# Nanobody changes against an Immunity protein 35 domain-containing protein

The target, a bacterial Immunity protein 35 domain-containing protein: MEYEVAKQRVHKFINDRFDSDDELIIEDEGIIETDFGWVFPYDSKKFLESGELIYASVGNAPIIFDNRDESIHITGTAHDVDYYINQHQEYYNPQS

The starting nanobody, numbered sequentially along the chain: EVQLVESGGGLVQAGGSLRLSCVASGITDGIKRMAWYRQPPGNERDWVATILYERTFYADSVKGRFTVSRDNAKNTLYLQMNSLEPEDTATYYCWDLYYGIWGQGTLVTVSS

The predicted pose of the binder on its target:
């Protein structure tokens, strides 16, 4: 899948799944390319445009897009992102 | 395991300058999303500045006088404060947006 199509899918996923007073958008500077796809961090549009913490989302864990099977996975915020990338590689098998 | 320690506060005359530091231990990917807050005596914490990757944001009251920057080799966030005013007197805190933690604070006193 093309990167821009995957990004659009994740943009739709976060806005469909999470309640927010403002549109949620992907934080482009924080996107990580991996062997299996991409990691997409996100936050509210108001926060990313203003920097004012009052608009910042809570519990906005980065989103893994696995390009091997086009699956979407929510990570966490208790560890750095590399932990979640490694956990995904260890525990997720797209052939199953 | 992530800890933030502010330093560089002190007593300065109005019109003077100070540079605050916030050393972040336990962060391995560099400083990405951090903010400065301040708490004036007897008041609530007020937002001062935010750094999001390469973008910086400032409260109107400090815009043009304060500059946030970082040195990822030292895991350190900086706040350069110029043209200080007595109203800038506060305890300054750094905040990590990803881990949701505060530093201990560093006191800045601006005398008239």
């Amino acid at each position: 899948m093309e990167y821009e199509v995957a990004k659009q899918r994740v943009h739709k996923f976060i806005n469909d799944r999470f309640d927010s007073d403002d549109e949620l958008i992907i934080e482009d500077e924080g996107i990580i390319e991996t062997d299996f796809g991409w990691v997409f961090p996100y936050d509210s549009k108001k926060f990313l445009e203003s920097g004012e913490l009052i608009y910042a989302s809570v519990g906005n864990a980065p989103i893994i897009f696995d390009n091997r099977d086009e699956s979407i996975h929510i990570t966490g915020t208790a560890h750095d992102v590399d932990y979640y990338i490694n956990q995904h590689q260890e525990y997720y098998n797209p052939q199953s | 395991e992530v800890q933030l320690v502010e330093s560089g506060g002190g007593l300065v005359q109005a019109g003077g300058s100070l540079r605050l530091s916030c050393v972040a231990s336990g962060i391995t990917d560099g400083i990405k999303r951090m903010a400065w807050y301040r708490q004036p005596p007897g008041n609530e914490r007020d937002w001062v500045a935010t750094i999001l990757y390469e973008r910086t944001f400032y409260a109107d009251s400090v815009k043009g006088r304060f500059t946030v920057s970082r040195d990822n080799a030292k895991n350190t966030l900086y706040l350069q404060m110029n043209s200080l005013e007595p109203e800038d007197t506060a305890t300054y805190y750094c905040w990590d947006l990803y881990y949701g933690i505060w530093g201990q604070g560093t006191l800045v006193t601006v005398s008239s």

All structures and binding effects here were computed, not measured, and could be mistaken.

## Round 1: R33H/F57R/L97R

R33H/F57R/L97R was predicted to favor binding and became the parent sequence. In the binder's CDR3, L97 had rested on target F47 and L53. R97 kept the F47 contact, reached target A56 and N60, and formed a salt bridge with target D43. Arginine plausibly suited this spot because it combines a greasy stem with a charged tip.

In CDR2, R57 traded phenylalanine's packing along target E49–G51 for hydrogen bonds to the target's L48 and E49 backbone, still touching E49. In CDR1, H33 gave up a salt bridge with target E27 and settled against target F47. The changes came together, so none could claim the gain alone.

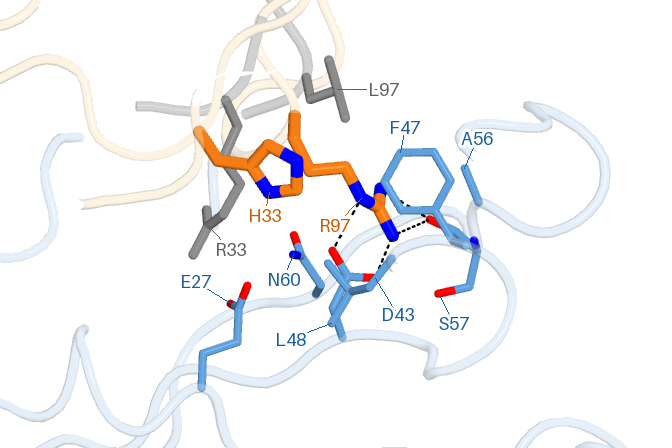
L97R and R33H near target E27, D43, F47 and N60, with old side chains gray, new ones orange and target residues blue. Each close-up shows one of several predicted models, with close polar atoms joined by dashes; only those that persist from model to model count as bonds in the text.

## Round 2: Y53D/R55E/Y99V

The model suggested that Y53D/R55E/Y99V left affinity far lower than before. In the parent sequence, Y53 lay against target E27, E29 and G30, R55 paired with target E29, and Y99 touched target T77 and H79 and hydrogen-bonded to target D80. The variant could not be placed reliably. New carboxylates in CDR2 may have repelled the target's glutamates, and valine offered less reach than tyrosine.

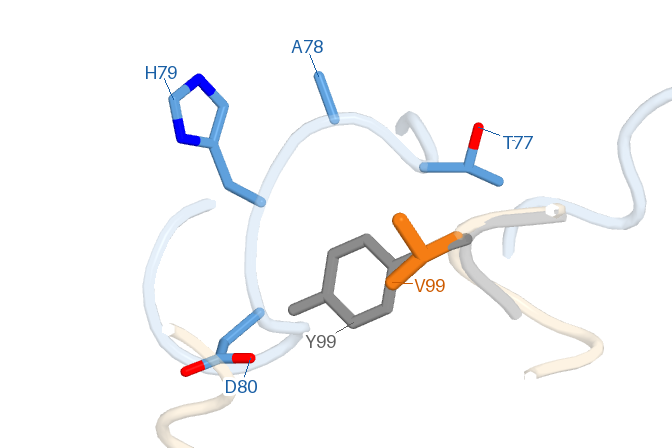
Y99V laid onto the earlier pose, near target T77, H79 and D80.

## Round 3: H33L/L52K/E54A

Modelled with the target, H33L/L52K/E54A seemed a much weaker binder, with no dependable pose. H33 had contacted target F47, while L52 and E54 only grazed the area around target E29. Lysine might have been expected to suit that acidic patch, and the old contacts did not reveal which change did the harm.

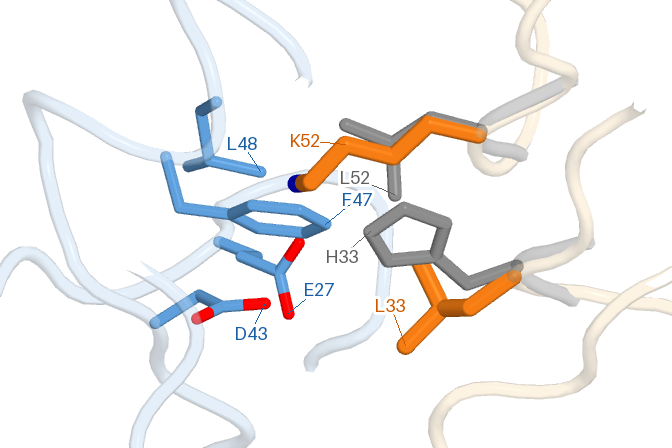
L52K and H33L laid onto the earlier pose, near target E27, D43, F47 and L48.

## Round 4: R55T

R55T was predicted to outperform the parent sequence and replaced it. Arginine's salt bridge with target E29 gave way to a hydrogen bond from threonine, and the backbone of binder Y98 gained a hydrogen bond to target T77. A short polar side chain may have let the binder seat better than a long, flexible one.

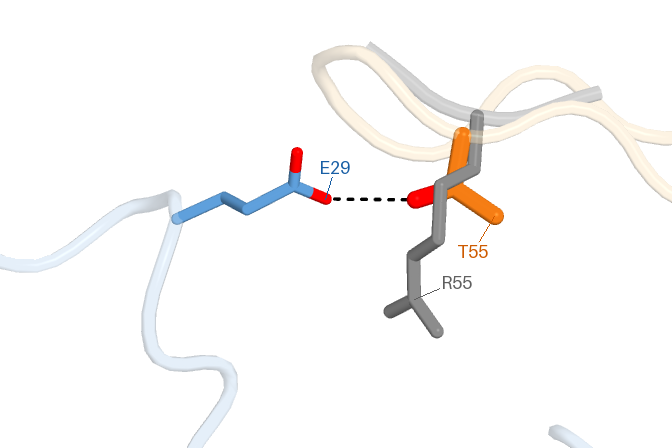
R55T beside target E29.

## Round 5: Y53H/T55R/R97N

Y53H/T55R/R97N was computed to be strongly unfavorable, and its placement was uncertain. It shrank the ring at binder position 53, undid the previous change and removed R97, which by now also hydrogen-bonded to the target's A56 and V58 backbone. Asparagine, short and neutral, could not have reproduced the salt bridge to target D43.

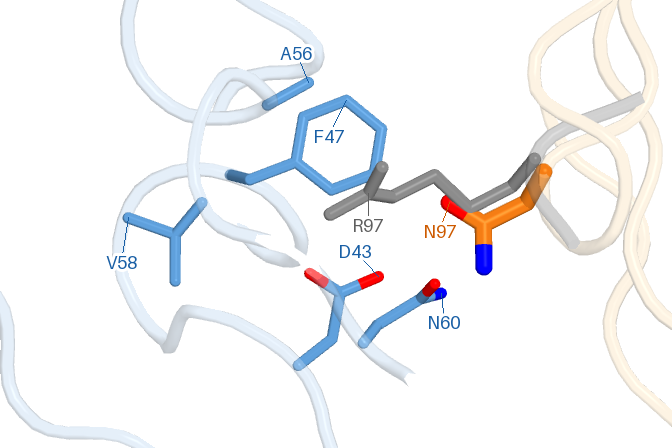
R97N laid onto the earlier pose, near target D43, F47, A56 and V58.

## Round 6: D29N

According to the model, D29N left affinity about where it was, and the parent sequence stayed. In CDR1, D29 had sat near the like charge of target D80. Asparagine removed that repulsion and hydrogen-bonded to target D80 and D82, while binder Y98 gained a hydrogen bond to the target's V81 backbone. These tidier contacts brought no clear benefit, perhaps because water competed for them.

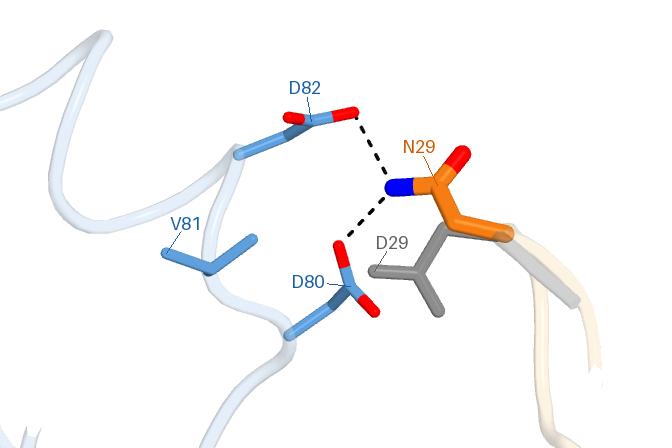
D29N beside target D80, V81 and D82.

## Round 7: L52W/R57K/Y98L

In the modelled complex, L52W/R57K/Y98L looked a far weaker binder. W52 made fuller contact with target E27 and L48 than leucine had, but K57 lost arginine's backbone hydrogen bonds. In CDR3, Y98 had lain against target P62, T77 and H79 and hydrogen-bonded to the target's G76 and H79 backbone. Leucine kept only the packing against T77. These losses probably outweighed anything tryptophan added.

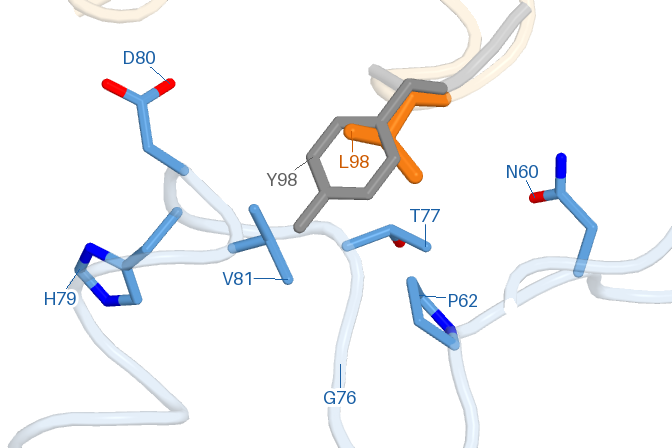
Y98L among target P62, G76, T77 and H79.

## Round 8: H33N/R97L/Y99N

H33N/R97L/Y99N was predicted to fall far short of the parent sequence and yielded no trustworthy pose. H33 had been making only light contacts, and Y99 had leaned on target H79. Leucine at 97 could offer nothing to target D43 or the nearby backbone, a plausible cause that this set did not isolate.

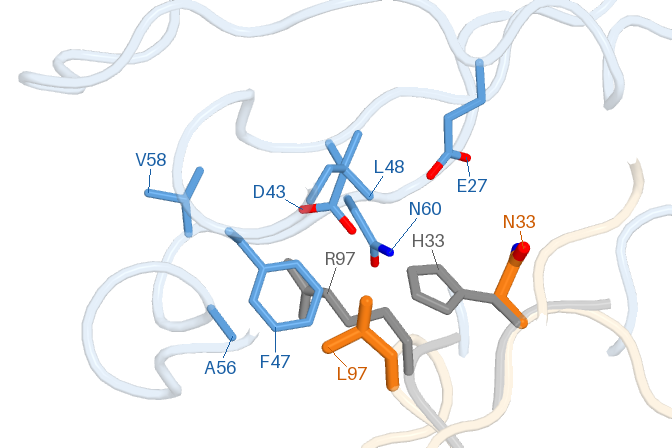
R97L and H33N laid onto the earlier pose, near target E27, D43, F47 and N60.

## Round 9: R57N/R97Q/Y99R

R57N/R97Q/Y99R was predicted to be highly unfavorable, and the binding mode was unresolved. Shorter, neutral amides replaced the arginines that bonded to the target's L48–E49 backbone and to its D43, and the ring against target H79 was removed. Polarity alone seemed a poor substitute for arginine's reach and charge.

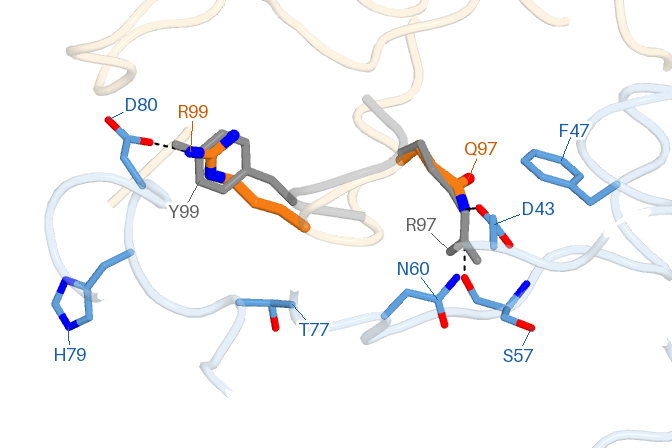
R97Q and Y99R with target D43, F47, N60 and H79.

## Round 10: Y53S/T55K/R97H

The model put affinity much lower after Y53S/T55K/R97H and could not settle on a pose. Serine lacked the ring that had covered target E27, E29 and G30, and lysine put a long chain where threonine had bonded to target E29. A mostly neutral histidine was unlikely to replace R97's pairing with target D43.

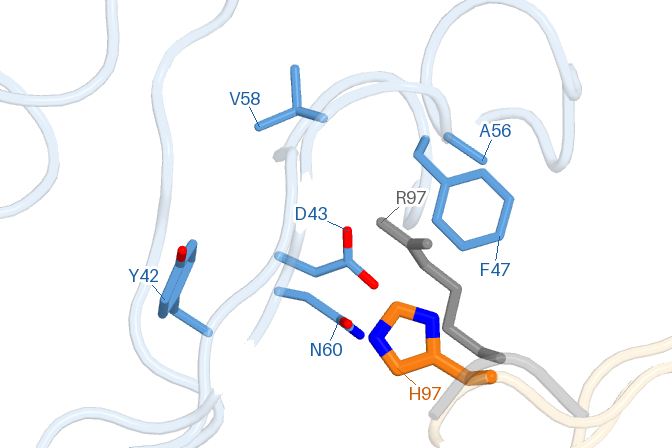
R97H laid onto the earlier pose, near target D43, F47, A56 and V58.

## Round 11: Y99Q

The Y99Q variant appeared in the model to be a weaker binder. Tyrosine had rested against target H79, whereas glutamine merely brushed target T77–D80. Binder D29 also came near the like charge of target D82. A flat ring probably matched the histidine better than a flexible amide did.

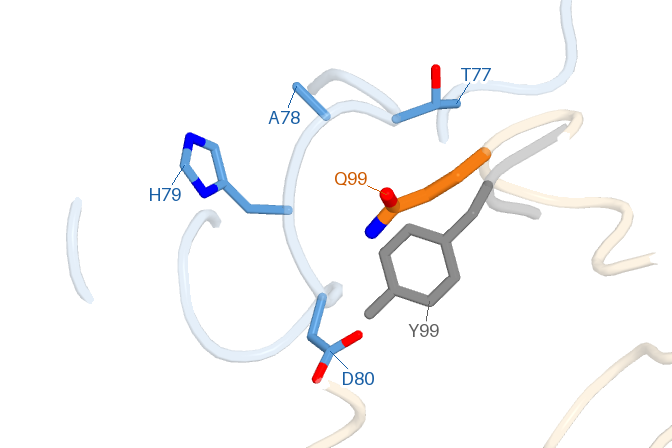
Y99Q beside target T77, A78, H79 and D80.

## Round 12: Y53H/Y98W/Y99N

Y53H/Y98W/Y99N was computed to trail the parent sequence badly, with no reliable placement. It replaced tyrosines at both the target's E27–G30 patch and its G76–H79 stretch. Tryptophan, bulkier and without a hydroxyl, may not have fitted Y98's niche, though the other changes could also have been responsible.

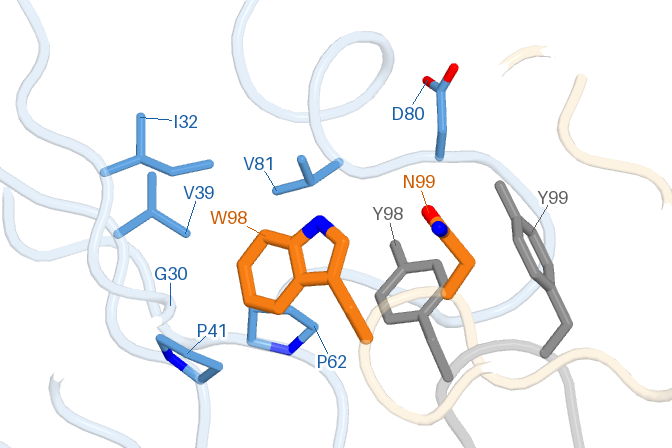
Y98W and Y99N with target G30, P41, P62 and D80.

## Round 13: H33W

H33W was predicted to be very unfavorable, leaving the pose in doubt. Histidine had only skimmed target E27, D43, F47 and L48, so there was little direct contact to lose. More likely, the large indole did not fit: a lightly touching residue need not have room to grow.

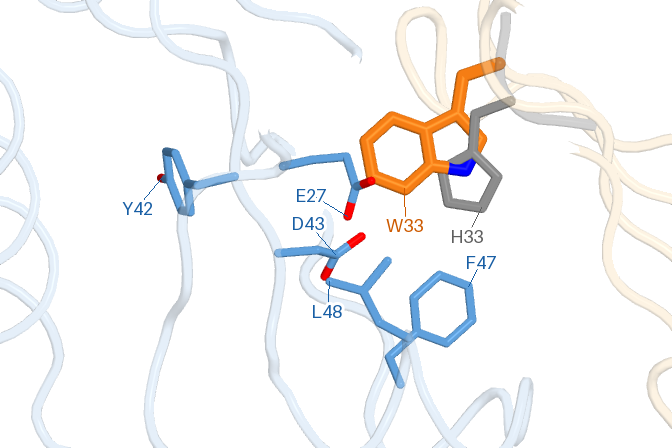
H33W near target E27, D43, F47 and L48.

## Round 14: Y98F

The model suggested that Y98F lowered affinity. Phenylalanine still lay against target P62 and T77 but lost the H79 packing and the hydrogen bonds to the target. Binder Y99 picked up a bond to the target's D80 backbone, evidently too little to compensate. Since only a hydroxyl was removed, that group probably helped anchor the loop.

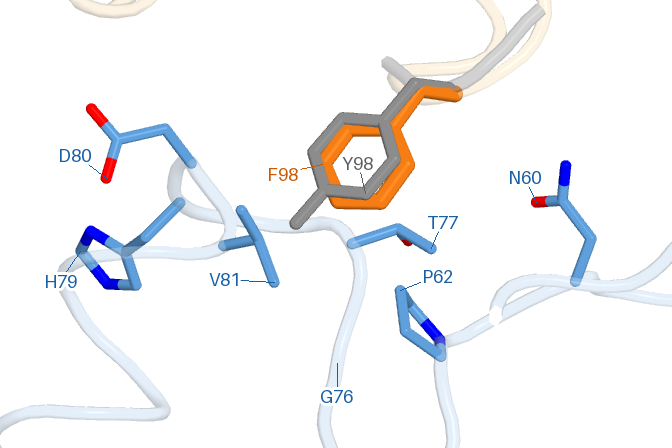
Y98F among target P62, G76, T77 and H79.

## Round 15: I31L/L52H/W95Y

Modelled in complex, I31L/L52H/W95Y seemed a stronger binder and became the parent sequence. Where L52 had made glancing contacts, H52 hydrogen-bonded to target E27 and nestled against it and target L48. Position 31 had no steady target contact before or after. Y95 largely gave up tryptophan's packing against target F47, L53 and A56, while binder framework R45 came to rest on target L53.

Elsewhere, binder Y53, T55 and R97 lost contacts with target E27, E29 and N60, respectively. Histidine's polar ring offered a plausible source of the gain, but it was never tested alone.

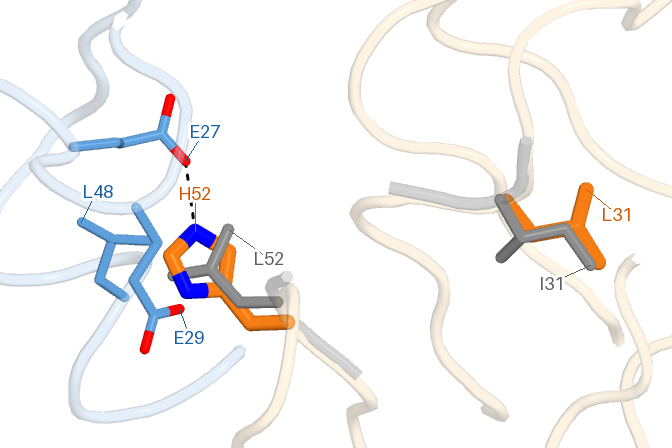
L52H and I31L with target E27, E29 and L48.

## Round 16: T55R

T55R was predicted to perform far below the parent sequence. Threonine had by now been only grazing target E29, and arginine formed salt bridges with target E27 and E29, while binder Y98 lost contact with target D80. The contacts did not explain so large a drop, but its direction agreed with round 4.

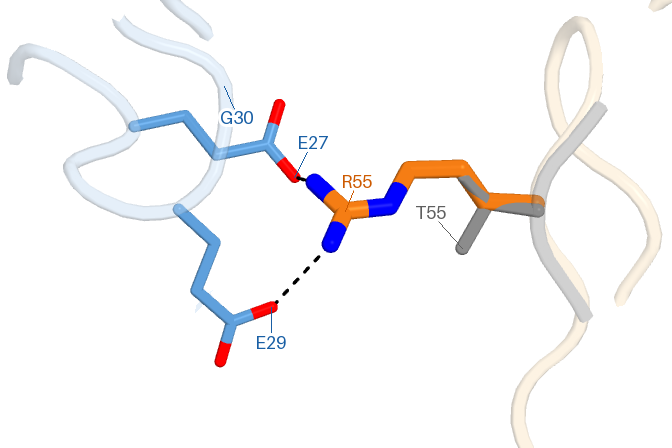
T55R near target E27, E29 and G30, with the old binder laid onto the new pose.

## Round 17: H33R

H33R was computed to be unfavorable. Histidine's contact with target F47 gave way to salt bridges with target E27 and D43 and hydrogen bonds to target N60 and the Y42 backbone. The contacts lost by binder Y53, T55 and R97 in round 15 returned, although H52 left target L48. This richer network did not account for the outcome. Burying another positive charge near R97 may have cost more than it returned.

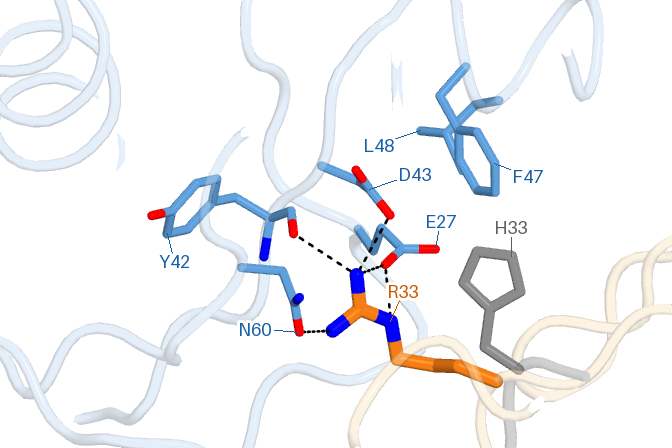
H33R among target E27, Y42, D43, F47 and N60.

## The final design

The best design carried I31L/R33H/L52H/R55T/F57R/W95Y/L97R, from rounds 1, 4 and 15. It was predicted to bind far better than the start, with a confidently modelled interface.

Its sequence: EVQLVESGGGLVQAGGSLRLSCVASGITDGLKHMAWYRQPPGNERDWVATIHYETTRYADSVKGRFTVSRDNAKNTLYLQMNSLEPEDTATYYCYDRYYGIWGQGTLVTVSS

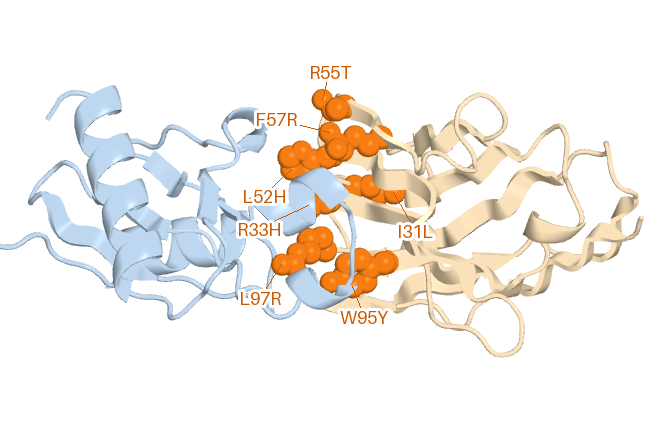
The final complex, with the target pale blue, the binder pale orange and the changed side chains as orange spheres.

## What the predictions favored

In CDR3, the predictions favored tyrosine at 98, whose ring and hydroxyl engaged target P62 and G76–H79, and tyrosine at 99 against target H79. They also favored arginine at 97, spanning target F47, D43 and nearby backbone, although it was only ever changed alongside other residues.

With the same caveat, CDR2 did best with histidine at 52 facing target E27, tyrosine at 53 over target E29 and G30, and arginine at 57 bonding to the target's L48–E49 backbone. Binder framework residues Y37, R45, W47 and W102 covered target S50, G51 and L53.

Single changes favored modest side chains at binder positions 33 and 55: histidine and threonine. The predictions argued against tryptophan at 33, arginine at either site, and removing Y98's hydroxyl or Y99's ring. Although this target surface was acidic, extra salt bridges did not by themselves improve predicted binding.